Researcher: The starting design is an 81-residue minibinder against a DUF424 domain-containing protein from Candidatus Micrarchaeota.

Target sequence: MLLMKIFKKKNEKIVAVCDAELIGKVLREGELVLNLEKYADFYNGEQADEESVERELLTATSINLVGDKATGIAKRMKLVRDSDIKRIQKVPHVQVYRI

Starting binder: MPRIRVDDNRLIVTLPDQRIRLTLRQRGDEHTLIGETIAREIQPFYATEEDNKLRIYLLGEEEPIEIRVRFSGDRIERLEQ

A model of the two together, with the target as the first chain:
């Protein structure tokens, strides 16, 4: 299950997508911390299917993706490459900005 | 005071409690930046560019980090003020 949250500011459309099971987790690897509890207001959006996520990502100016399902969509759409995706405790994360 | 390094297609911003890397990609006639926090807490951010000014907006911060840049292909050039 995917959660999607959209923020609109001036000329920006920011789309955050997170695999639902990850909300509330604090992931640590080395000195890196991905705190999905602290940033839940950014990631804990509305339930969305893959089609609606794809549709919203097409027009987004910024995307922030956490989890295998979320990043997998962007990879299949060729918005990111494998090398763009970073992992912390095997959880993938990627941020992309169109300029 | 953020410290800024530009190296080819990458821009690195060092702050007291985190380090951010932006990697420039060119896809056709569009540019994208791949954002990554490479040290400490991964704080959501987004970036915009207009008139050779890159702005990085960290979630919860009112003021962006501003850097003057030029994008040429996959290369980033830092411009002097």
């Amino acid at each position: 299950m995917l959660l999607m949250k959209i923020f609109k500011k001036k000329n920006e459309k920011i789309v955050a997508v997170c695999d639902a099971e990850l909300i509330g987790k604090v992931l640590r690897e080395g000195e890196l911390v991905l705190n999905l509890e602290k940033y839940a207001d950014f990631y804990n959006g509305e339930q969305a299917d893959e089609e609606s996520v794809e549709r919203e990502l097409l027009t987004a100016t910024s995307i922030n993706l956490v989890g295998d399902k979320a990043t997998g969509i962007a990879k299949r759409m060729k918005l990111v490459r494998d090398s763009d995706i970073k992992r912390i405790q095997k959880v993938p994360h990627v941020q992309v900005y169109r300029i | 005071m953020p410290r800024i390094r530009v190296d080819d297609n990458r821009l690195i911003v060092t702050l007291p409690d985190q380090r951010i890397r932006l990697t420039l990609r060119q896809r056709g006639d569009e540019h994208t930046l791949i954002g990554e926090t490479i040290a400490r807490e991964i704080q959501p951010f987004y970036a915009t560019e207009e008139d050779n000014k890159l702005r990085i907006y960290l979630l919860g911060e009112e003021e962006p980090i501003e850097i003057r840049v030029r994008f040429s292909g996959d290369r980033i050039e830092r411009l002097e003020q």

How does the binder sit?

Modeller: Its fourth strand pairs with the target's last strand, with backbone hydrogen bonds from binder His31, Leu33 and Gly35 to target Ile99, Tyr97 and Gln95. The following binder loop bonds to the backbone of target Val33 and lies over target Tyr39 and Phe42. The binder's fifth strand then meets target Glu12, Ile14, Tyr97 and Ile99. Every structure and every verdict on binding here comes from computation, not experiment.

Researcher: Take the best design so far as the template for each variant. What does the binder mutation Gln43Ala do?

Modeller: It ranks about level with the start, which remains the template. Alanine in this loop still rests against target Tyr39, suggesting that the rest of the glutamine side chain adds little.

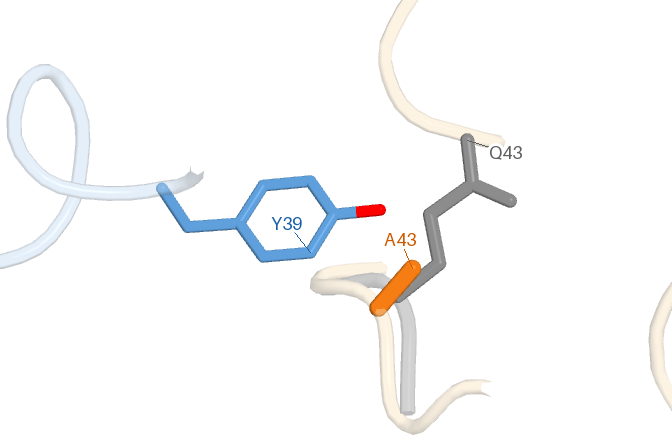
Gln43Ala beside target Tyr39, with the old side chain gray, the new one orange and target residues blue. Each close-up shows one of several predicted models, with close polar atoms joined by dashes; the text counts only contacts that most of the models share.

Researcher: And Ile34Leu, in the fourth strand?

Modeller: That is expected to help, and it enters the template. Isoleucine touches target Asp84 and Val96, while leucine keeps only Asp84, and binder Ile42 gains contact with target Leu32. Moving the branch away from the backbone may ease the fit, though the contacts give no clear explanation.

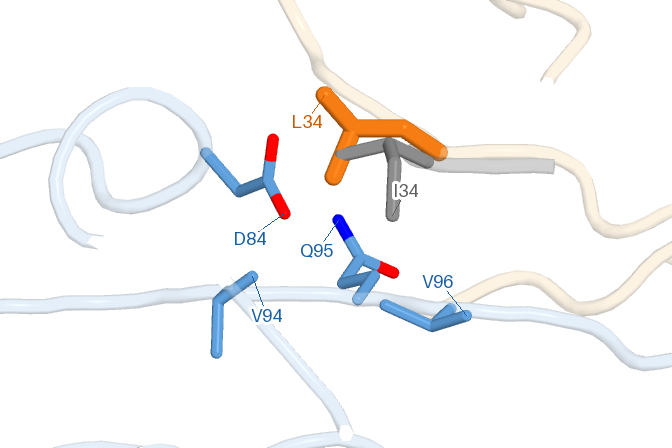
Ile34Leu with target Asp84, Val94, Gln95 and Val96.

Researcher: What about Arg27His/Arg40Lys/Glu41Gln?

Modeller: The ranking is essentially unchanged, so the template stays. Binder His27 loses the arginine's hydrogen bond to the backbone of target Lys78, and binder Gln41 gives up a salt bridge to target Lys38 and a hydrogen bond to target Tyr39. Binder Lys40 keeps the backbone bond to target Val33. The lost polar links seem dispensable, perhaps because water competes for them.

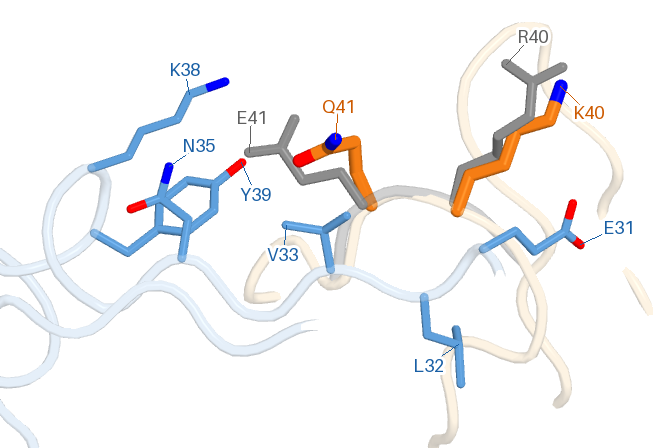
Arg40Lys/Glu41Gln near target Val33, Lys38 and Tyr39.

Researcher: How does Arg25Thr/Ala39Ile/Arg40Ser fare?

Modeller: It ranks worse. In the binder's third strand, Thr25 loses the salt bridge to target Asp84 and most contact with target Arg81. Binder Ile39 only grazes the target, as alanine does, while Ser40 adds a backbone bond to target Glu31. The lost salt bridge is a plausible cause, but it is not tested alone.

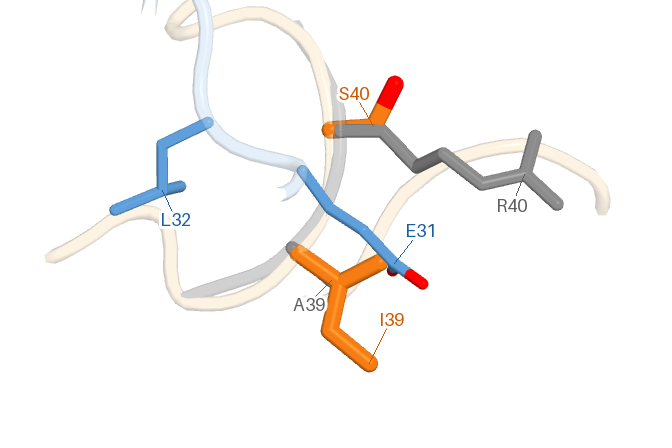
Ala39Ile/Arg40Ser beside target Glu31 and Leu32.

Researcher: What happens with Ile38Asn?

Modeller: It is expected to hurt badly. Either side chain at this fourth-strand position scarcely reaches target Leu32. However, binder Ile42 loses its packing against target Leu32 and Val33, and binder Glu36 parts from target Lys86. The hydrophobic isoleucine may brace the strand and loop in a way that polar asparagine cannot.

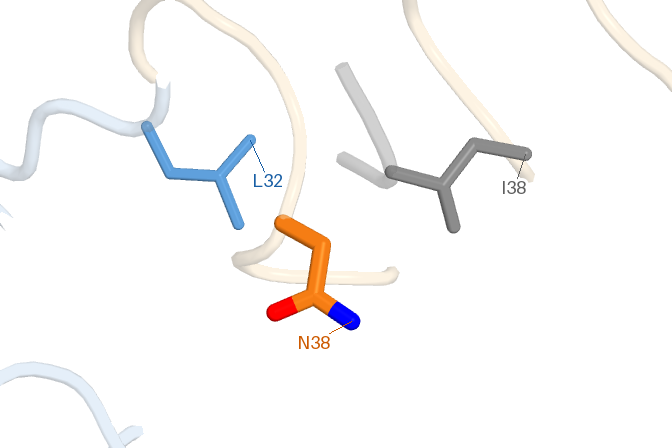
Ile38Asn near target Leu32.

Researcher: And Leu33Lys/Arg40Glu?

Modeller: This variant ranks far worse. Binder Lys33 still lies against target Tyr97 and Ile99 and adds a hydrogen bond to the latter's backbone, but binder His31 loses its pairing there. Binder Glu40 retains the backbone bond to target Val33. A charge in leucine's hydrophobic niche may unsettle the end of the strand, though either mutation could contribute.

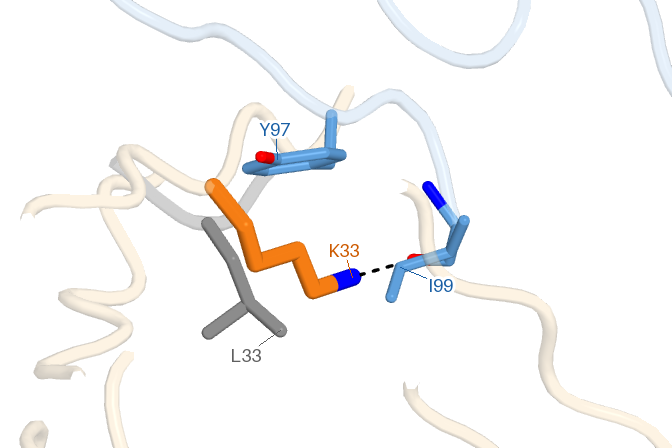
Leu33Lys with target Tyr97 and Ile99.

Researcher: What does Glu49Asp do in the fifth strand?

Modeller: It ranks worse. Aspartate keeps the charge with a side chain one carbon shorter, and both residues touch target Ile99. The contacts do not explain the drop.

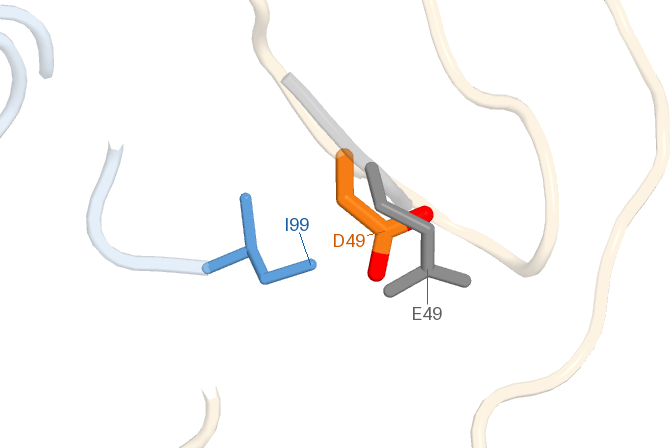
Glu49Asp beside target Ile99.

Researcher: How about Leu22Tyr, in the third strand?

Modeller: That is expected to hurt. Both side chains meet target Tyr97, but the nearby loop's contacts shift: binder Pro44 leaves target Tyr39 and Phe42 for target Asn64, and binder Ile42 loses target Leu32. The larger ring may displace the loop, at a cost that gains such as a hydrogen bond from binder Gln43 to target Tyr39 do not repay.

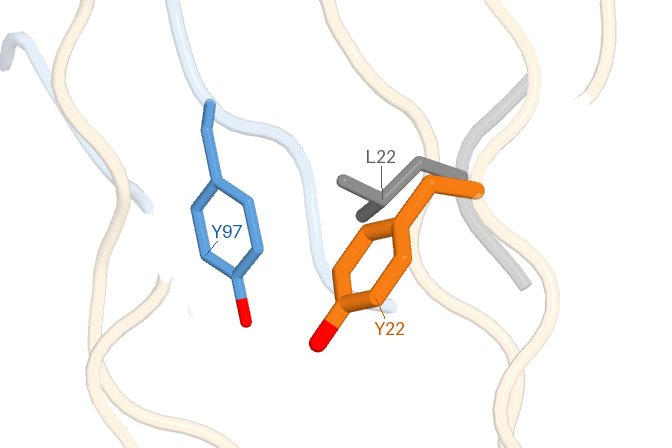
Leu22Tyr beside target Tyr97.

Researcher: What comes of Ala39Arg/Arg40Gly?

Modeller: The pair ranks better and is carried forward. Where the fourth strand turns into the loop, binder Arg39 lies against target Glu31, which alanine hardly reaches. Binder Gly40 bonds to the backbones of both target Glu31 and Val33, while binder Glu41 switches its hydrogen bond from target Tyr39 to Asn35. Serine at binder position 40 makes the same extra backbone bond in a poorer variant, so that bond guarantees nothing. Glycine's flexibility and arginine's charge beside an acidic residue may both count.

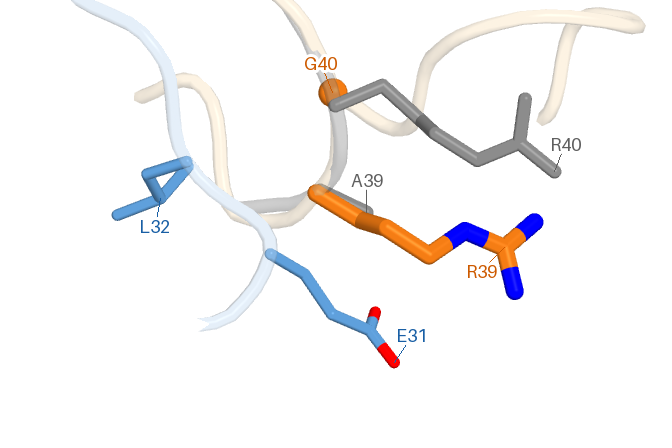
Ala39Arg/Arg40Gly with target Glu31 and Leu32.

Researcher: And Phe71Asn, in the seventh strand?

Modeller: It is expected to hurt. Phenylalanine covers target Ile99, whereas the smaller, polar asparagine only brushes it, probably leaving that hydrophobic side chain more exposed. Binder Phe45 also loses a backbone hydrogen bond to target Gln95.

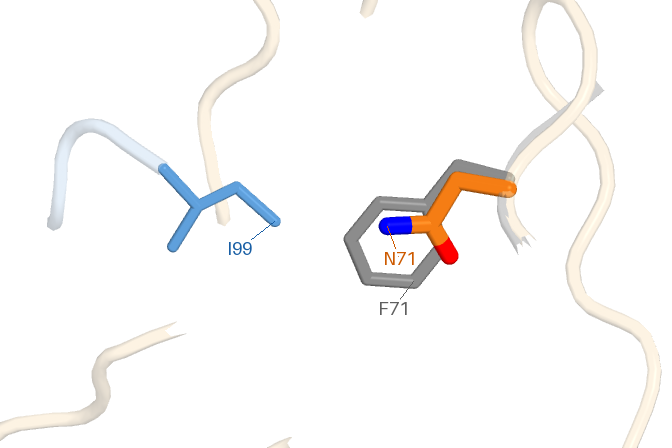
Phe71Asn near target Ile99.

Researcher: What about Ala47Val, in the fifth strand?

Modeller: It makes no appreciable difference to the ranking, and the template keeps alanine. Both residues sit against target Tyr97, so there appears to be room for valine but little reward. The bond from binder Phe45 to target Gln95 disappears here too, suggesting that it matters little.

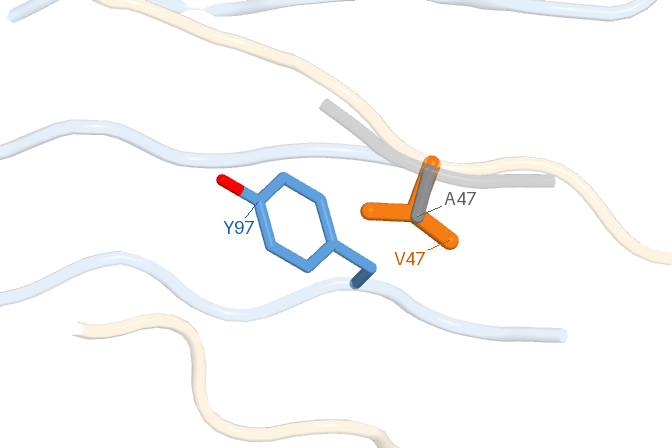
Ala47Val beside target Tyr97.

Researcher: How does Tyr46Arg/Ala47Val/Leu59Val compare?

Modeller: It ranks better, and all three mutations join the template. Binder Arg46 gives up tyrosine's contact with target Tyr97, keeps target Ile14 and forms a salt bridge with target Glu12, despite lying against the like-charged target Lys9. Binder Val59, in a loop, keeps target Tyr39 but loses Phe42. Binder Glu41 returns its hydrogen bond to target Tyr39, and binder Gln43 gains a backbone hydrogen bond to target Gln95. Since Ala47Val alone is neutral, the salt bridge is an attractive explanation, but Leu59Val may share the credit.

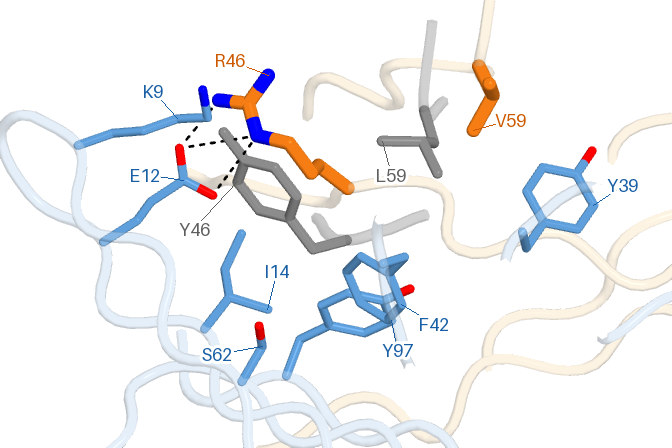
Tyr46Arg/Leu59Val among target Lys9, Glu12, Ile14, Tyr39, Phe42 and Tyr97.

Researcher: What is predicted for Leu33Met/Glu41Arg/Pro44Lys?

Modeller: It ranks far worse. Binder Met33 keeps its backbone bond to target Tyr97 but no longer nestles against that residue. Binder Arg41 loses the salt bridge to target Lys38, and binder Lys44 retains target Phe42 but not Tyr39. An earlier variant tolerates losing that bridge, so suspicion falls more on lost packing, the loss of proline's rigidity or added positive charge near target Lys38.

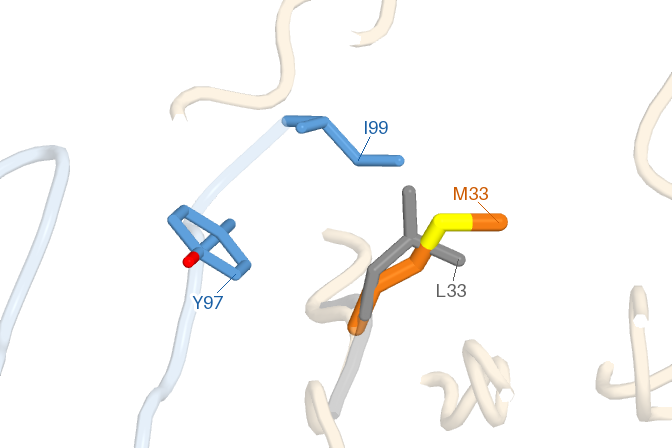
Leu33Met with target Tyr97 and Ile99.

Researcher: And Thr32Phe/Arg39His/Val47Arg?

Modeller: Together they are expected to hurt a great deal. Binder Thr32 spans target Val96 and Arg98, while phenylalanine touches only Val96. Binder His39 adds a hydrogen bond to target Glu31, and binder Arg47 adds one to the backbone of target Arg98. Two much larger side chains may crowd the paired strands despite these bonds, but no single mutation can be blamed.

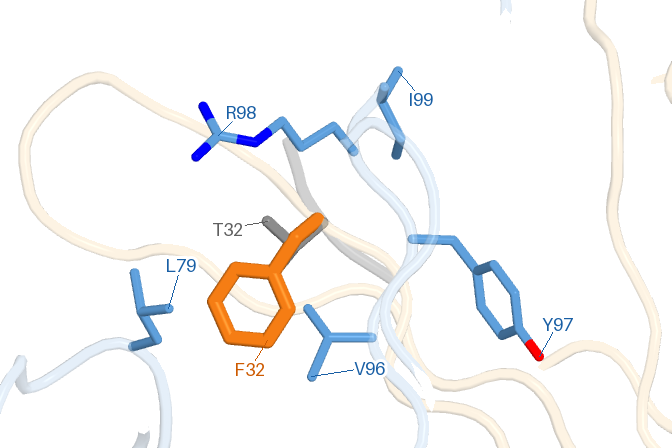
Thr32Phe near target Leu79, Val96 and Arg98.

Researcher: What does Arg27Ile/Leu34Asn do?

Modeller: It ranks much worse. Binder position 27 loses only marginal contact. Binder Asn34 hydrogen-bonds to the backbones of target Asp84 and Gln95, yet binder Arg25 loses its salt bridge to target Asp84, and binder Thr32 leaves target Val96. New hydrogen bonds may not cover the cost of stripping water from an amide where leucine sits comfortably.

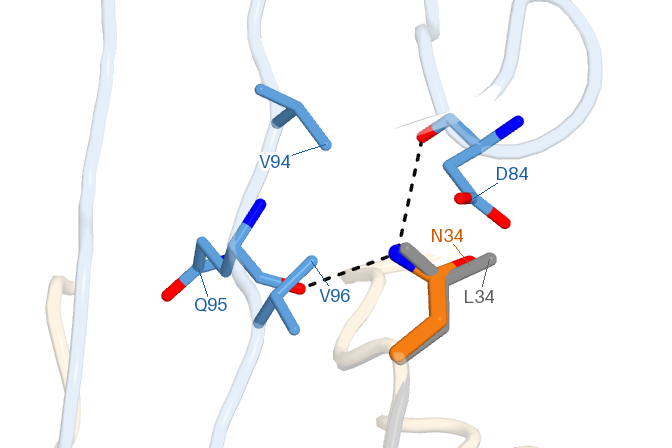
Leu34Asn with target Asp84, Val94, Gln95 and Val96.

Researcher: How about Phe45Leu/Arg46Ile?

Modeller: That variant ranks worse. Binder Leu45 makes backbone hydrogen bonds to target Gln95 and Tyr97 but lacks phenylalanine's packing against the tyrosine. Binder Ile46 still meets target Lys9 and Ile14 but cannot form the salt bridge with target Glu12. Either loss could account for the result.

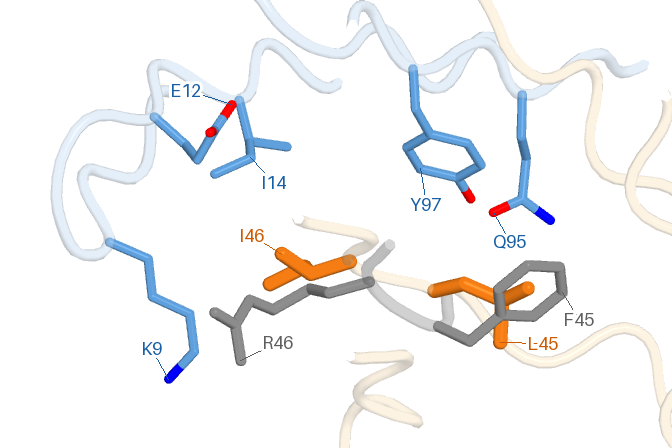
Phe45Leu/Arg46Ile near target Lys9, Glu12, Ile14, Gln95 and Tyr97.

Researcher: And His31Glu/Leu33Tyr/Arg39His?

Modeller: It is expected to hurt severely. Binder Glu31 loses the backbone pairing with target Ile99, although binder Tyr33 keeps leucine's partners. A hydrogen bond from binder His39 to target Glu31 and a salt bridge from binder Glu30 to target Arg98 do not compensate. As with Leu33Lys/Arg40Glu, the end of the strand pairing comes undone, which may be the shared problem.

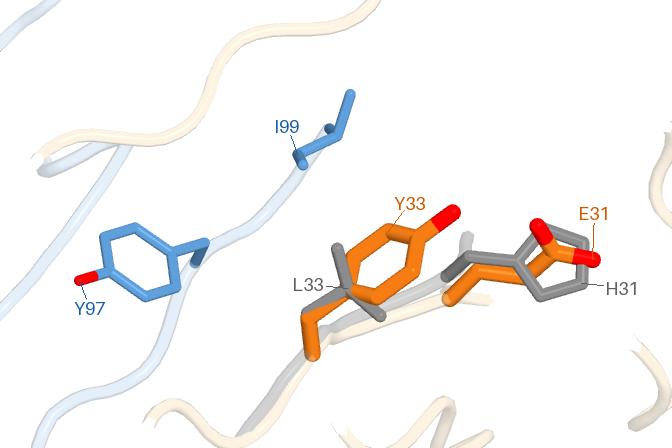
His31Glu/Leu33Tyr beside target Tyr97 and Ile99.

Researcher: What happens with Gly40Leu?

Modeller: It ranks far worse. Leucine leans on target Glu31 but loses the backbone bond to it, keeping the one to target Val33. Farther away, binder Thr32 loses target Val96 and binder Gln43 its bond to target Gln95, even as binder Arg39 gains a salt bridge to target Glu31. In this template, the turn probably favors a backbone shape that glycine adopts more easily than leucine.

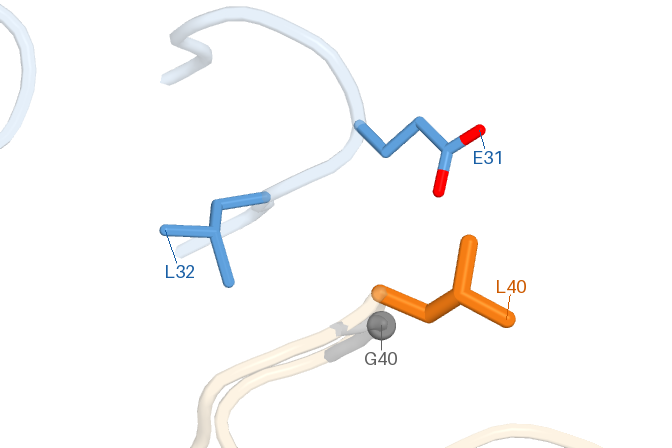
Gly40Leu with target Glu31 and Leu32.

Researcher: Which design comes out best overall?

Modeller: The one carrying Ile34Leu/Ala39Arg/Arg40Gly/Tyr46Arg/Ala47Val/Leu59Val. It ranks far better than the start, and its interface is predicted with confidence.

Final binder: MPRIRVDDNRLIVTLPDQRIRLTLRQRGDEHTLLGETIRGEIQPFRVTEEDNKLRIYLVGEEEPIEIRVRFSGDRIERLEQ

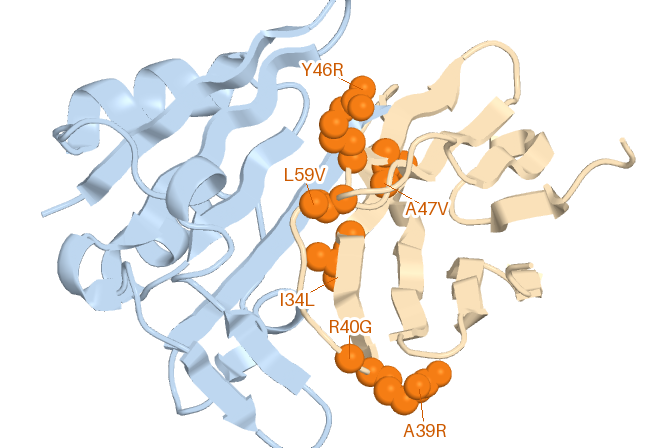
The whole final complex, with the target pale blue, the binder pale orange and side chains that differ from the start as orange spheres.

Researcher: So what does this target want from a binder?

Modeller: The predictions favor backbone pairing in two places: binder positions 31, 33 and 35 along the target's last strand, and positions 40 and 42 along target Glu31 to Val33. On the binder, they favor leucine at 34, hydrophobic Ile38 as a likely brace, and Arg39 with Gly40 at the turn. Target Tyr97 and Ile99 appear best covered by nonpolar side chains, here binder Leu33, Phe45 and Phe71, with a small residue at 47. Binder Pro44 lies over target Tyr39 and Phe42, while binder Arg25 and Arg46 complement target Asp84 and Glu12, although support for these three, as for Leu33, Arg39 and Phe45, comes only from combined mutations.

Binder positions 27, 41 and 43 tolerate at least some change. The predictions argue against asparagine at 38 or 71, tyrosine at 22, leucine at 40 and aspartate at 49, and less certainly against bulky or polar replacements at 32 to 34. Extra hydrogen bonds are generally not expected to make up for lost hydrophobic packing or broken strand pairing.